Let's begin with an arginine. It sits in a loop of our target, a bacterial cold-shock protein, and offers a binder both a long stem to lean against and a charged tip to pair with. Our binder was an antibody Fv. Every structure and every change in binding I'll describe was computed, not measured.

Here is the target: MAKGTIKKLVGDRGFGFIQQEDGTDLFFHRSQVMGTDFDSLNEGQAVSYEKARDPRRNKENAEKVTPA

And here is the starting antibody, our first lead: VH: QITLKESGPTLVKPTQTLTLTCTFSGFSEDTDYIAFSWIRQPPGKALEWLASIWGDDEKLYNPSLKSRLTVTKDTSKNQVVLTMTNMDPVDTATYYCARETHYSIPYWGQGTLVTVSS VL: DIQMTQSPSSLSTSVGDRVTITCRASQDIRSILAWYQQKPGKAPKLLIYDASYLRSGVASRFSGSGSGTDFTFTISSLQPEDVATYFCQQNYAAPLTFGQGTKLEIK

Predicted complex (target, then binder):
Amino acid sequence: MAKGTIKKLVGDRGFGFIQQEDGTDLFFHRSQVMGTDFDSLNEGQAVSYEKARDPRRNKENAEKVTPA
Amino acid sequence: QITLKESGPTLVKPTQTLTLTCTFSGFSEDTDYIAFSWIRQPPGKALEWLASIWGDDEKLYNPSLKSRLTVTKDTSKNQVVLTMTNMDPVDTATYYCARETHYSIPYWGQGTLVTVSS
Amino acid sequence: DIQMTQSPSSLSTSVGDRVTITCRASQDIRSILAWYQQKPGKAPKLLIYDASYLRSGVASRFSGSGSGTDFTFTISSLQPEDVATYFCQQNYAAPLTFGQGTKLEIK
């Protein structure tokens, strides 16, 4: 349960990036957006999320991305 | 516009090492979460993923082939290179370079047929 | 490894018919599944990503649905240019795996 800001949206491929409070970026897929549609998100928007491990890679991603 | 083109030998002998180069252009984004992938297709058979390499140089390999594969990227030359050792006739396939997102593969090269025979 | 089982392996039907192809994953992949069209001698063409989202520029007669392990690809009214092989692909976990394909022909 962390807070961040939408930094970038790649709408035609269905993913984006959250700028975390520590200044680092975290990837999220549209399937992880809750409480709204991915296409309704805007860059600069505040969100809450959970950190999770990407099953494909040794990297974290964001899950349960929700408008703040 | 995004282009991908595979180049390299079209005929190799068994036991030789295959080196394929993918030359790319037209990408406006380079990020840790967009990958280049190598995928092959034996004649009349299903596609088989070989390897991926991301912008942060993380690499993943198909476990069944991992000991034979190396993928590298040189962004100064707009190239991704696949090396596959100990080629065998069963490795005869069309080899594709592709650019994938985390969740799909929207951009493919035309493919190059590599035949492995004596 | 996640196995992708596609059905049927081939299908012959008439122009204007509804075509349905199914794909089953050996484990839960959420909605992280793509559908591709491949014509002879050509690279695969992405049609649908995230199980149900139509790629920009793809005809609206193509659609997808499903989540978890069971997925469906539909052509609402088959056109002559739709003769091709269709593949599903999971992008949820490495190794990335593809269905064996469905060859679609017109009678």

That arginine is R56. Target residues carry no prefix, while H: and L: mark the antibody's heavy and light chains, each numbered sequentially.

## Design 1

We started with H:Y103N, L:Y49R and L:Y53V. The heavy-chain tyrosine lay against F27 and H29, L:Y49 hydrogen-bonded to the D12 backbone, and L:Y53 rested on R30.

Relative to the current lead, the predicted interaction was neither stronger nor weaker. H:N103 and L:V53 gave up the old packing, but the asparagine bonded to the R13 backbone, and L:R49 touched R13 while still holding D12. Gains may have balanced losses.

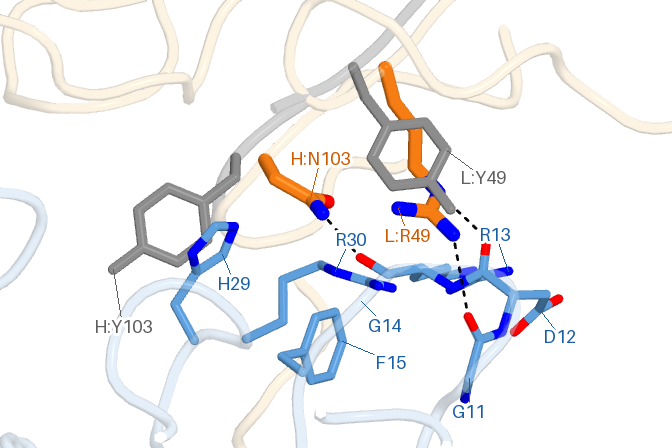
L:Y49R and H:Y103N near D12, R13 and H29, with old side chains gray, new ones orange and target residues blue. Only one of the repeated predictions is pictured each time, with dashes for its possible hydrogen bonds; the description keeps to bonds found in a majority of the models.

## Design 2

Next came H:Y33I, H:D56E and L:Y53E. H:Y33 covered F17 and F27, H:D56 formed salt bridges with R57 and K59, and L:Y53 touched R30.

With these mutations, the antibody was predicted to bind less tightly. It could not be placed reliably on the target, so we have no contacts to explain why.

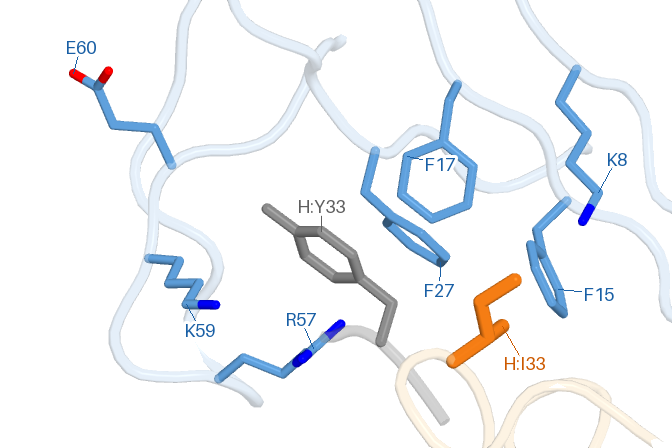
H:Y33I, shown with F15, F17 and F27.

## Design 3

Now take H:T31M with L:R30H. The threonine grazed F17, and the arginine made a salt bridge with E63.

The takeaway: predicted binding held steady. The methionine found no lasting partner and the histidine only brushed Q32, suggesting that the E63 bridge was dispensable.

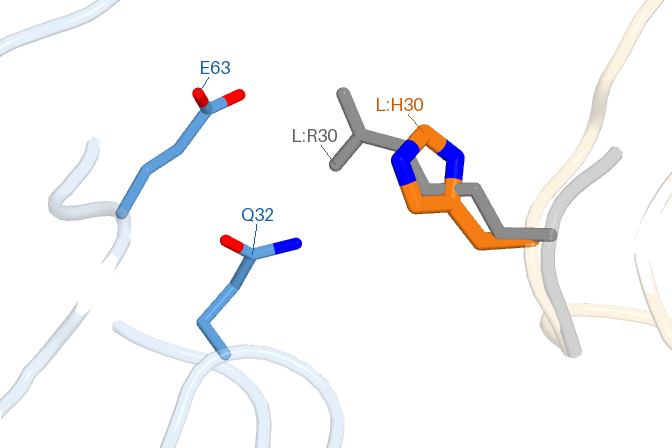
L:R30H beside Q32 and E63.

## Design 4

H:D32I replaced a residue that touched K59 and bonded to R57 through its own backbone. Alongside it, L:Y53H changed the ring against R30.

The pair left the computed interaction level with the current lead's. The isoleucine made no stable contact, but the histidine stayed on R30 and added a hydrogen bond, perhaps compensating.

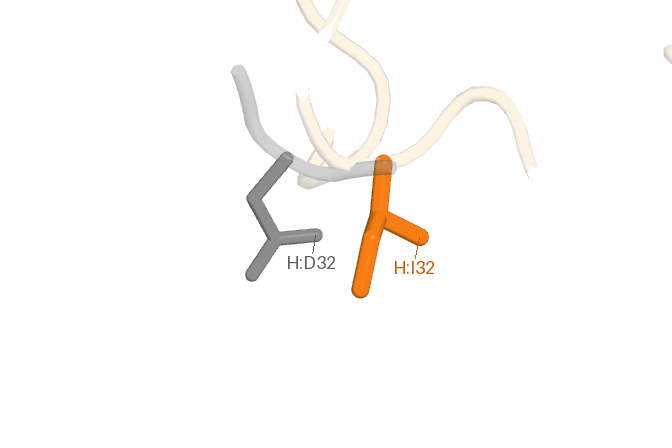
H:D32I, with the old binder laid onto the new pose and no target residue near enough to draw.

## Design 5

L:Y49T and L:Y92F changed two tyrosines, the first bonded to the D12 backbone and the second resting on P55.

In the model, the antibody appeared to bind just as tightly. Threonine let go of D12, apparently at little cost. Phenylalanine stayed on P55, a contact that probably needed no hydroxyl.

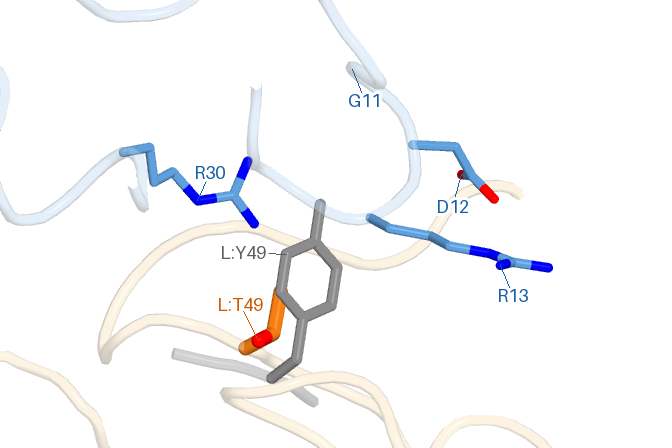
L:Y49T near D12, R13 and R30.

## Design 6

H:Y33V shrank the side chain over F17 and F27, while L:N91G removed one that hydrogen-bonded to R56.

The upshot was little change in predicted binding. Valine settled against F15 and F27, and glycine only skimmed R56. A small hydrophobic group seemed adequate for this aromatic patch.

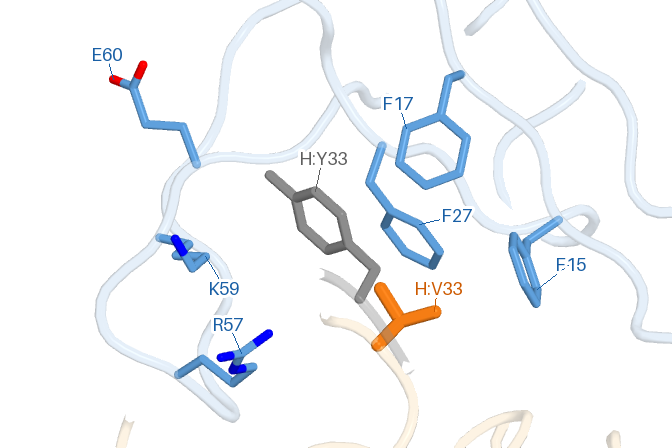
H:Y33V facing F15, F17 and F27.

## Design 7

Here was a single mutation, H:P106Q, at a CDR-H3 proline that scarcely reached R13.

Compared with the current lead, it neither strengthened nor weakened the modelled interaction. Glutamine lay along R13 and hydrogen-bonded to it. Why no gain? Possibly the bond only repaid the cost of shedding water and ordering a flexible side chain.

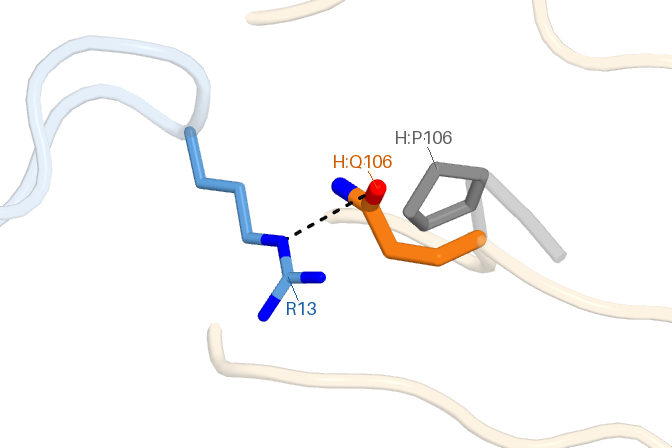
H:P106Q next to R13.

## Design 8

H:Y33D put a charge where the CDR-H1 tyrosine had met F17 and F27.

With it, the antibody was expected to bind about as tightly. Aspartate lost F17, kept F27 and formed a salt bridge with R57, while H:E29 paired with R13. Charge pairing may have made up for lost packing.

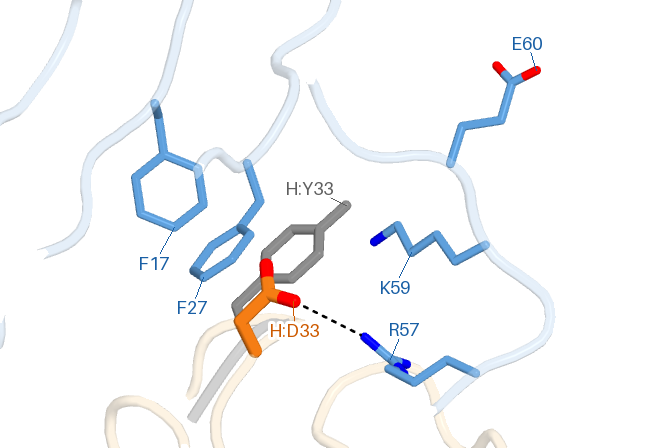
H:Y33D among F17, F27 and R57.

## Design 9

H:S52N and H:E100A both bordered R56. The serine touched it lightly, and the glutamate held it in a salt bridge.

Here's the takeaway: predicted binding deteriorated. No dependable pose emerged. Alanine cannot pair with arginine, which is a plausible cause, but the larger asparagine could also have contributed.

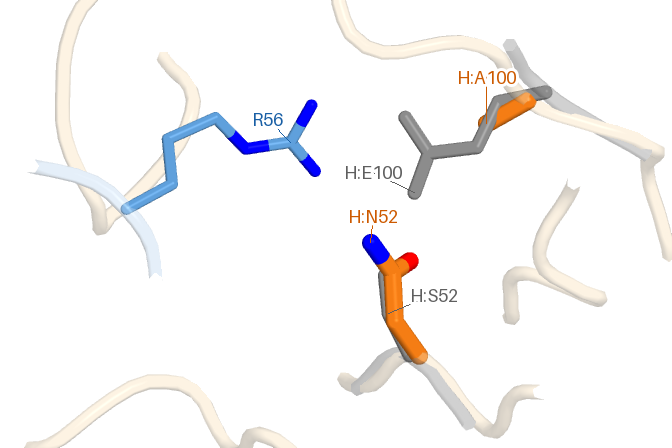
H:E100A and H:S52N around R56, with the variant laid onto the earlier design's pose.

## Design 10

Consider H:D32Y with L:L96D. The heavy-chain aspartate contacted R57 and K59, and the light-chain leucine leaned on R56.

Against the current lead, the predicted interaction was about equally strong. Tyrosine kept the old contacts and reached F17 and F27, while L:D96 formed a salt bridge with R56. The richer contacts don't explain the tie, though burying a charge can be costly.

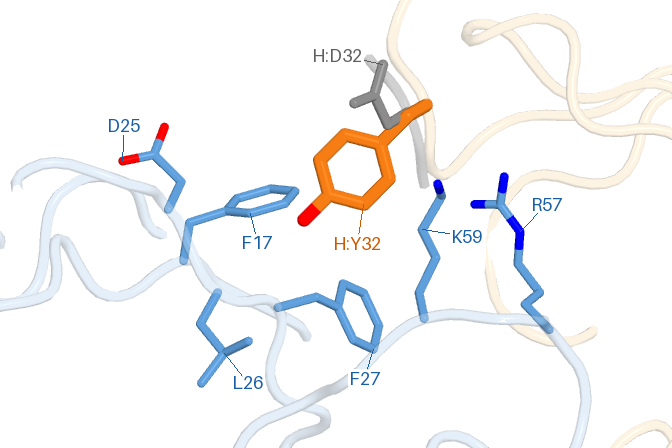
H:D32Y with F17, F27, R57 and K59.

## Design 11

L:R55E reversed the charge of a CDR-L2 residue that had no persistent contact with the target.

With this mutation, the antibody was predicted to bind far more tightly, and it became the current lead. Glutamate formed a salt bridge with R13, probably turning repulsion between arginines into attraction. Elsewhere, H:S52 and the L:Y92 backbone gained hydrogen bonds to R56, and H:H102 reached F15. Notice that a position can matter even when its original side chain touches nothing on the target.

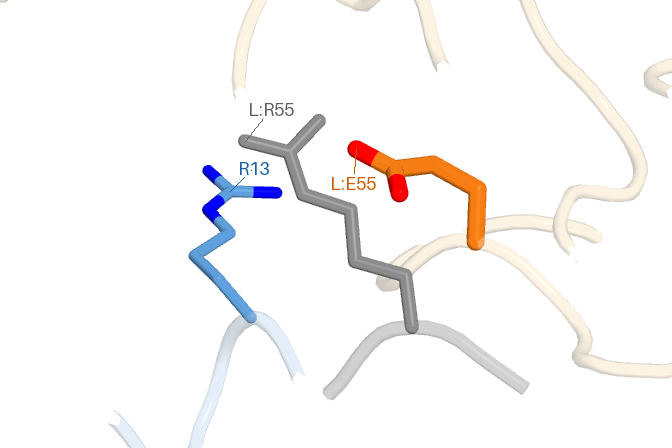
L:R55E beside R13.

## Design 12

Onto that lead went H:E29L, H:E58D and L:R30L. H:E29 had no regular target partner, H:E58 engaged R57 and N58, and L:R30 paired with E63.

In short, computed binding held steady, and the current lead stayed. The shorter aspartate still reached R57 and N58, which may explain the tolerance. H:L29 remained unengaged, and L:L30 rested on S31.

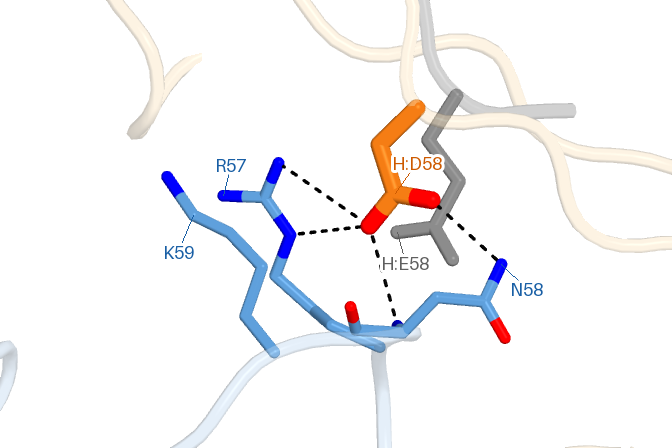
H:E58D alongside R57, N58 and K59.

## Design 13

H:Y33V and L:N91G returned, now with H:H102P. In the current lead, H:Y33 touched F17, L:N91 only grazed R56, and H:H102 lay on F15 and F27.

Together they made the predicted interaction far stronger, and all three entered the current lead. Valine spanned F15, F17 and F27, proline kept the histidine's partners, and glycine still grazed R56. Nearby, H:T101 hydrogen-bonded to R13, while H:Y103 bonded to D54 and pressed against R56.

Proline may have held CDR-H3 in a better-fitting shape, since the other two mutations were neutral in design 6. But that design also lacked L:E55, so we can't credit proline alone.

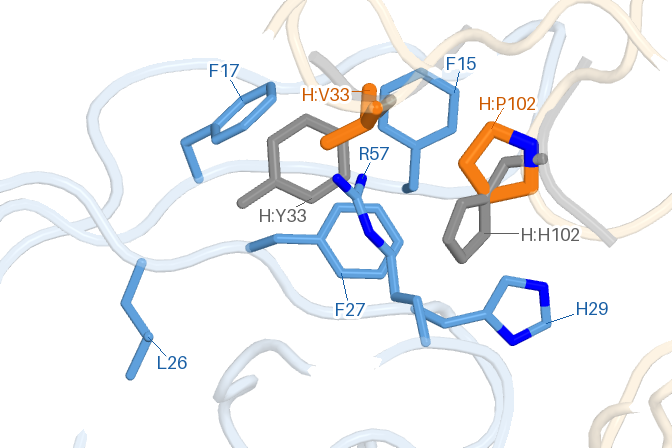
H:Y33V and H:H102P by F15, F17 and F27.

## Design 14

Next were L:R30L and L:A94S. The arginine now lay against S31 and Q32, and the alanine shared a backbone hydrogen bond with P55.

With both, the modelled antibody appeared to bind more tightly, and it became the current lead. Leucine touched S31. Serine kept the P55 bond and added hydrogen bonds to R56's backbone and side chain, while H:W49 also met R56. The new hydroxyl seems the likelier contributor, though the mutations came together.

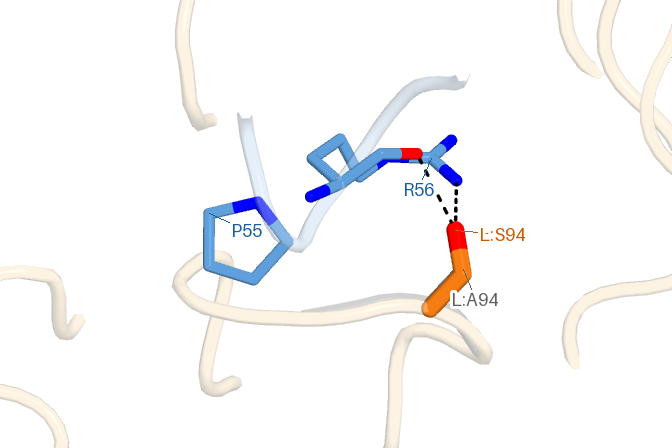
L:A94S next to P55 and R56.

## Design 15

H:S104R lengthened a CDR-H3 side chain that had just brushed R13.

The takeaway this time: predicted binding deteriorated. The new arginine touched R13 and bonded to its backbone, but H:P106 and L:Y49 lost their packing there. A bulky positive group probably disturbed the fit around a like charge.

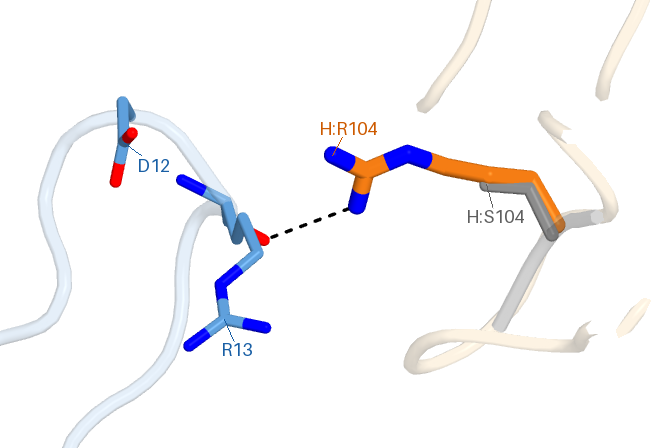
H:S104R near D12 and R13.

## Design 16

L:G91S and L:Y92R changed neighbors in CDR-L3. The glycine was at the fringe of R56, and the tyrosine sat on P55.

Relative to the current lead, the computed interaction was neither stronger nor weaker, so neither mutation was kept. Serine hardly engaged R56, and arginine still lay on P55, its stem perhaps standing in for the ring.

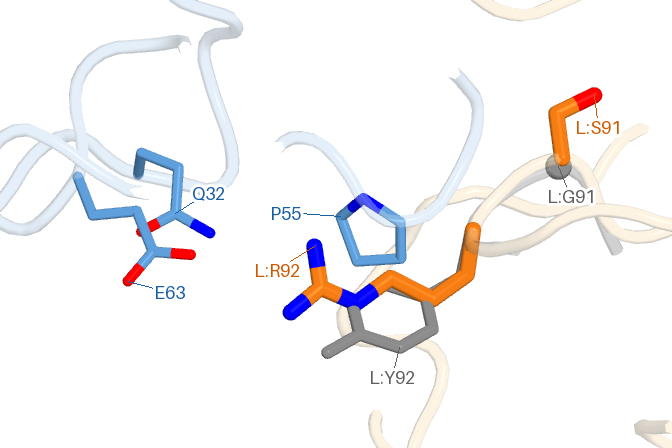
L:Y92R and L:G91S with Q32, P55 and E63.

## Design 17

L:S94T added a methyl group to the serine that hydrogen-bonded to R56 and, through its backbone, to P55.

With it, the antibody was predicted to bind less tightly. Threonine kept the P55 bond and still touched R56, but no longer hydrogen-bonded to it. H:W49, H:S52 and H:W54 lost their R56 contacts too. The methyl likely crowded a snug pocket, outweighing new contacts with R57, N58 and K59.

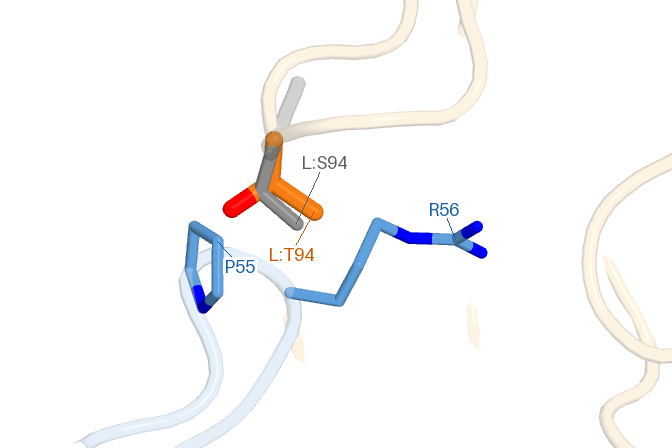
L:S94T beside P55 and R56.

## What this target wants

Design 14 was the best overall, with far better predicted binding than the start and a confidently modelled interface. It carried H:Y33V, H:H102P, L:R30L, L:R55E, L:N91G and L:A94S.

Here is its sequence: VH: QITLKESGPTLVKPTQTLTLTCTFSGFSEDTDVIAFSWIRQPPGKALEWLASIWGDDEKLYNPSLKSRLTVTKDTSKNQVVLTMTNMDPVDTATYYCARETPYSIPYWGQGTLVTVSS VL: DIQMTQSPSSLSTSVGDRVTITCRASQDILSILAWYQQKPGKAPKLLIYDASYLESGVASRFSGSGSGTDFTFTISSLQPEDVATYFCQQGYASPLTFGQGTKLEIK

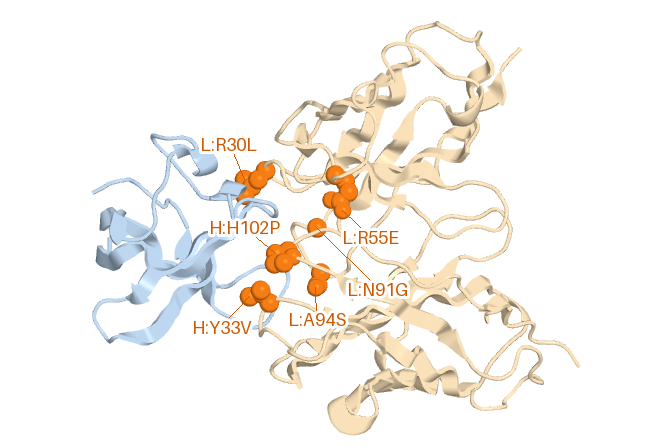
The whole final complex, with the target pale blue, the binder pale orange and side chains that differ from the start as orange spheres.

So what did the predictions favor? First, a close-fitting pocket for R56, with an acid at H:100, small hydroxyls at H:52 and L:94, and walls from H:W49, H:W54, H:Y103 and L:L96.

Second, they favored acids facing the other positive residues. The clearest case was L:E55 opposite R13, while H:D56 paired with R57 and K59, and H:E58 with R57.

Third, they favored compact hydrophobic residues over F15, F17 and F27, here H:V33 and H:P102, which arrived together with L:G91. L:92 was more forgiving, accepting either a ring or a long stem against P55.

What should you avoid? The predictions argued against arginine near R13, at L:55 or H:104, against branching at L:94, and against removing the H:100 acid while enlarging H:52. And an extra hydrogen bond or salt bridge did not, by itself, guarantee better predicted binding.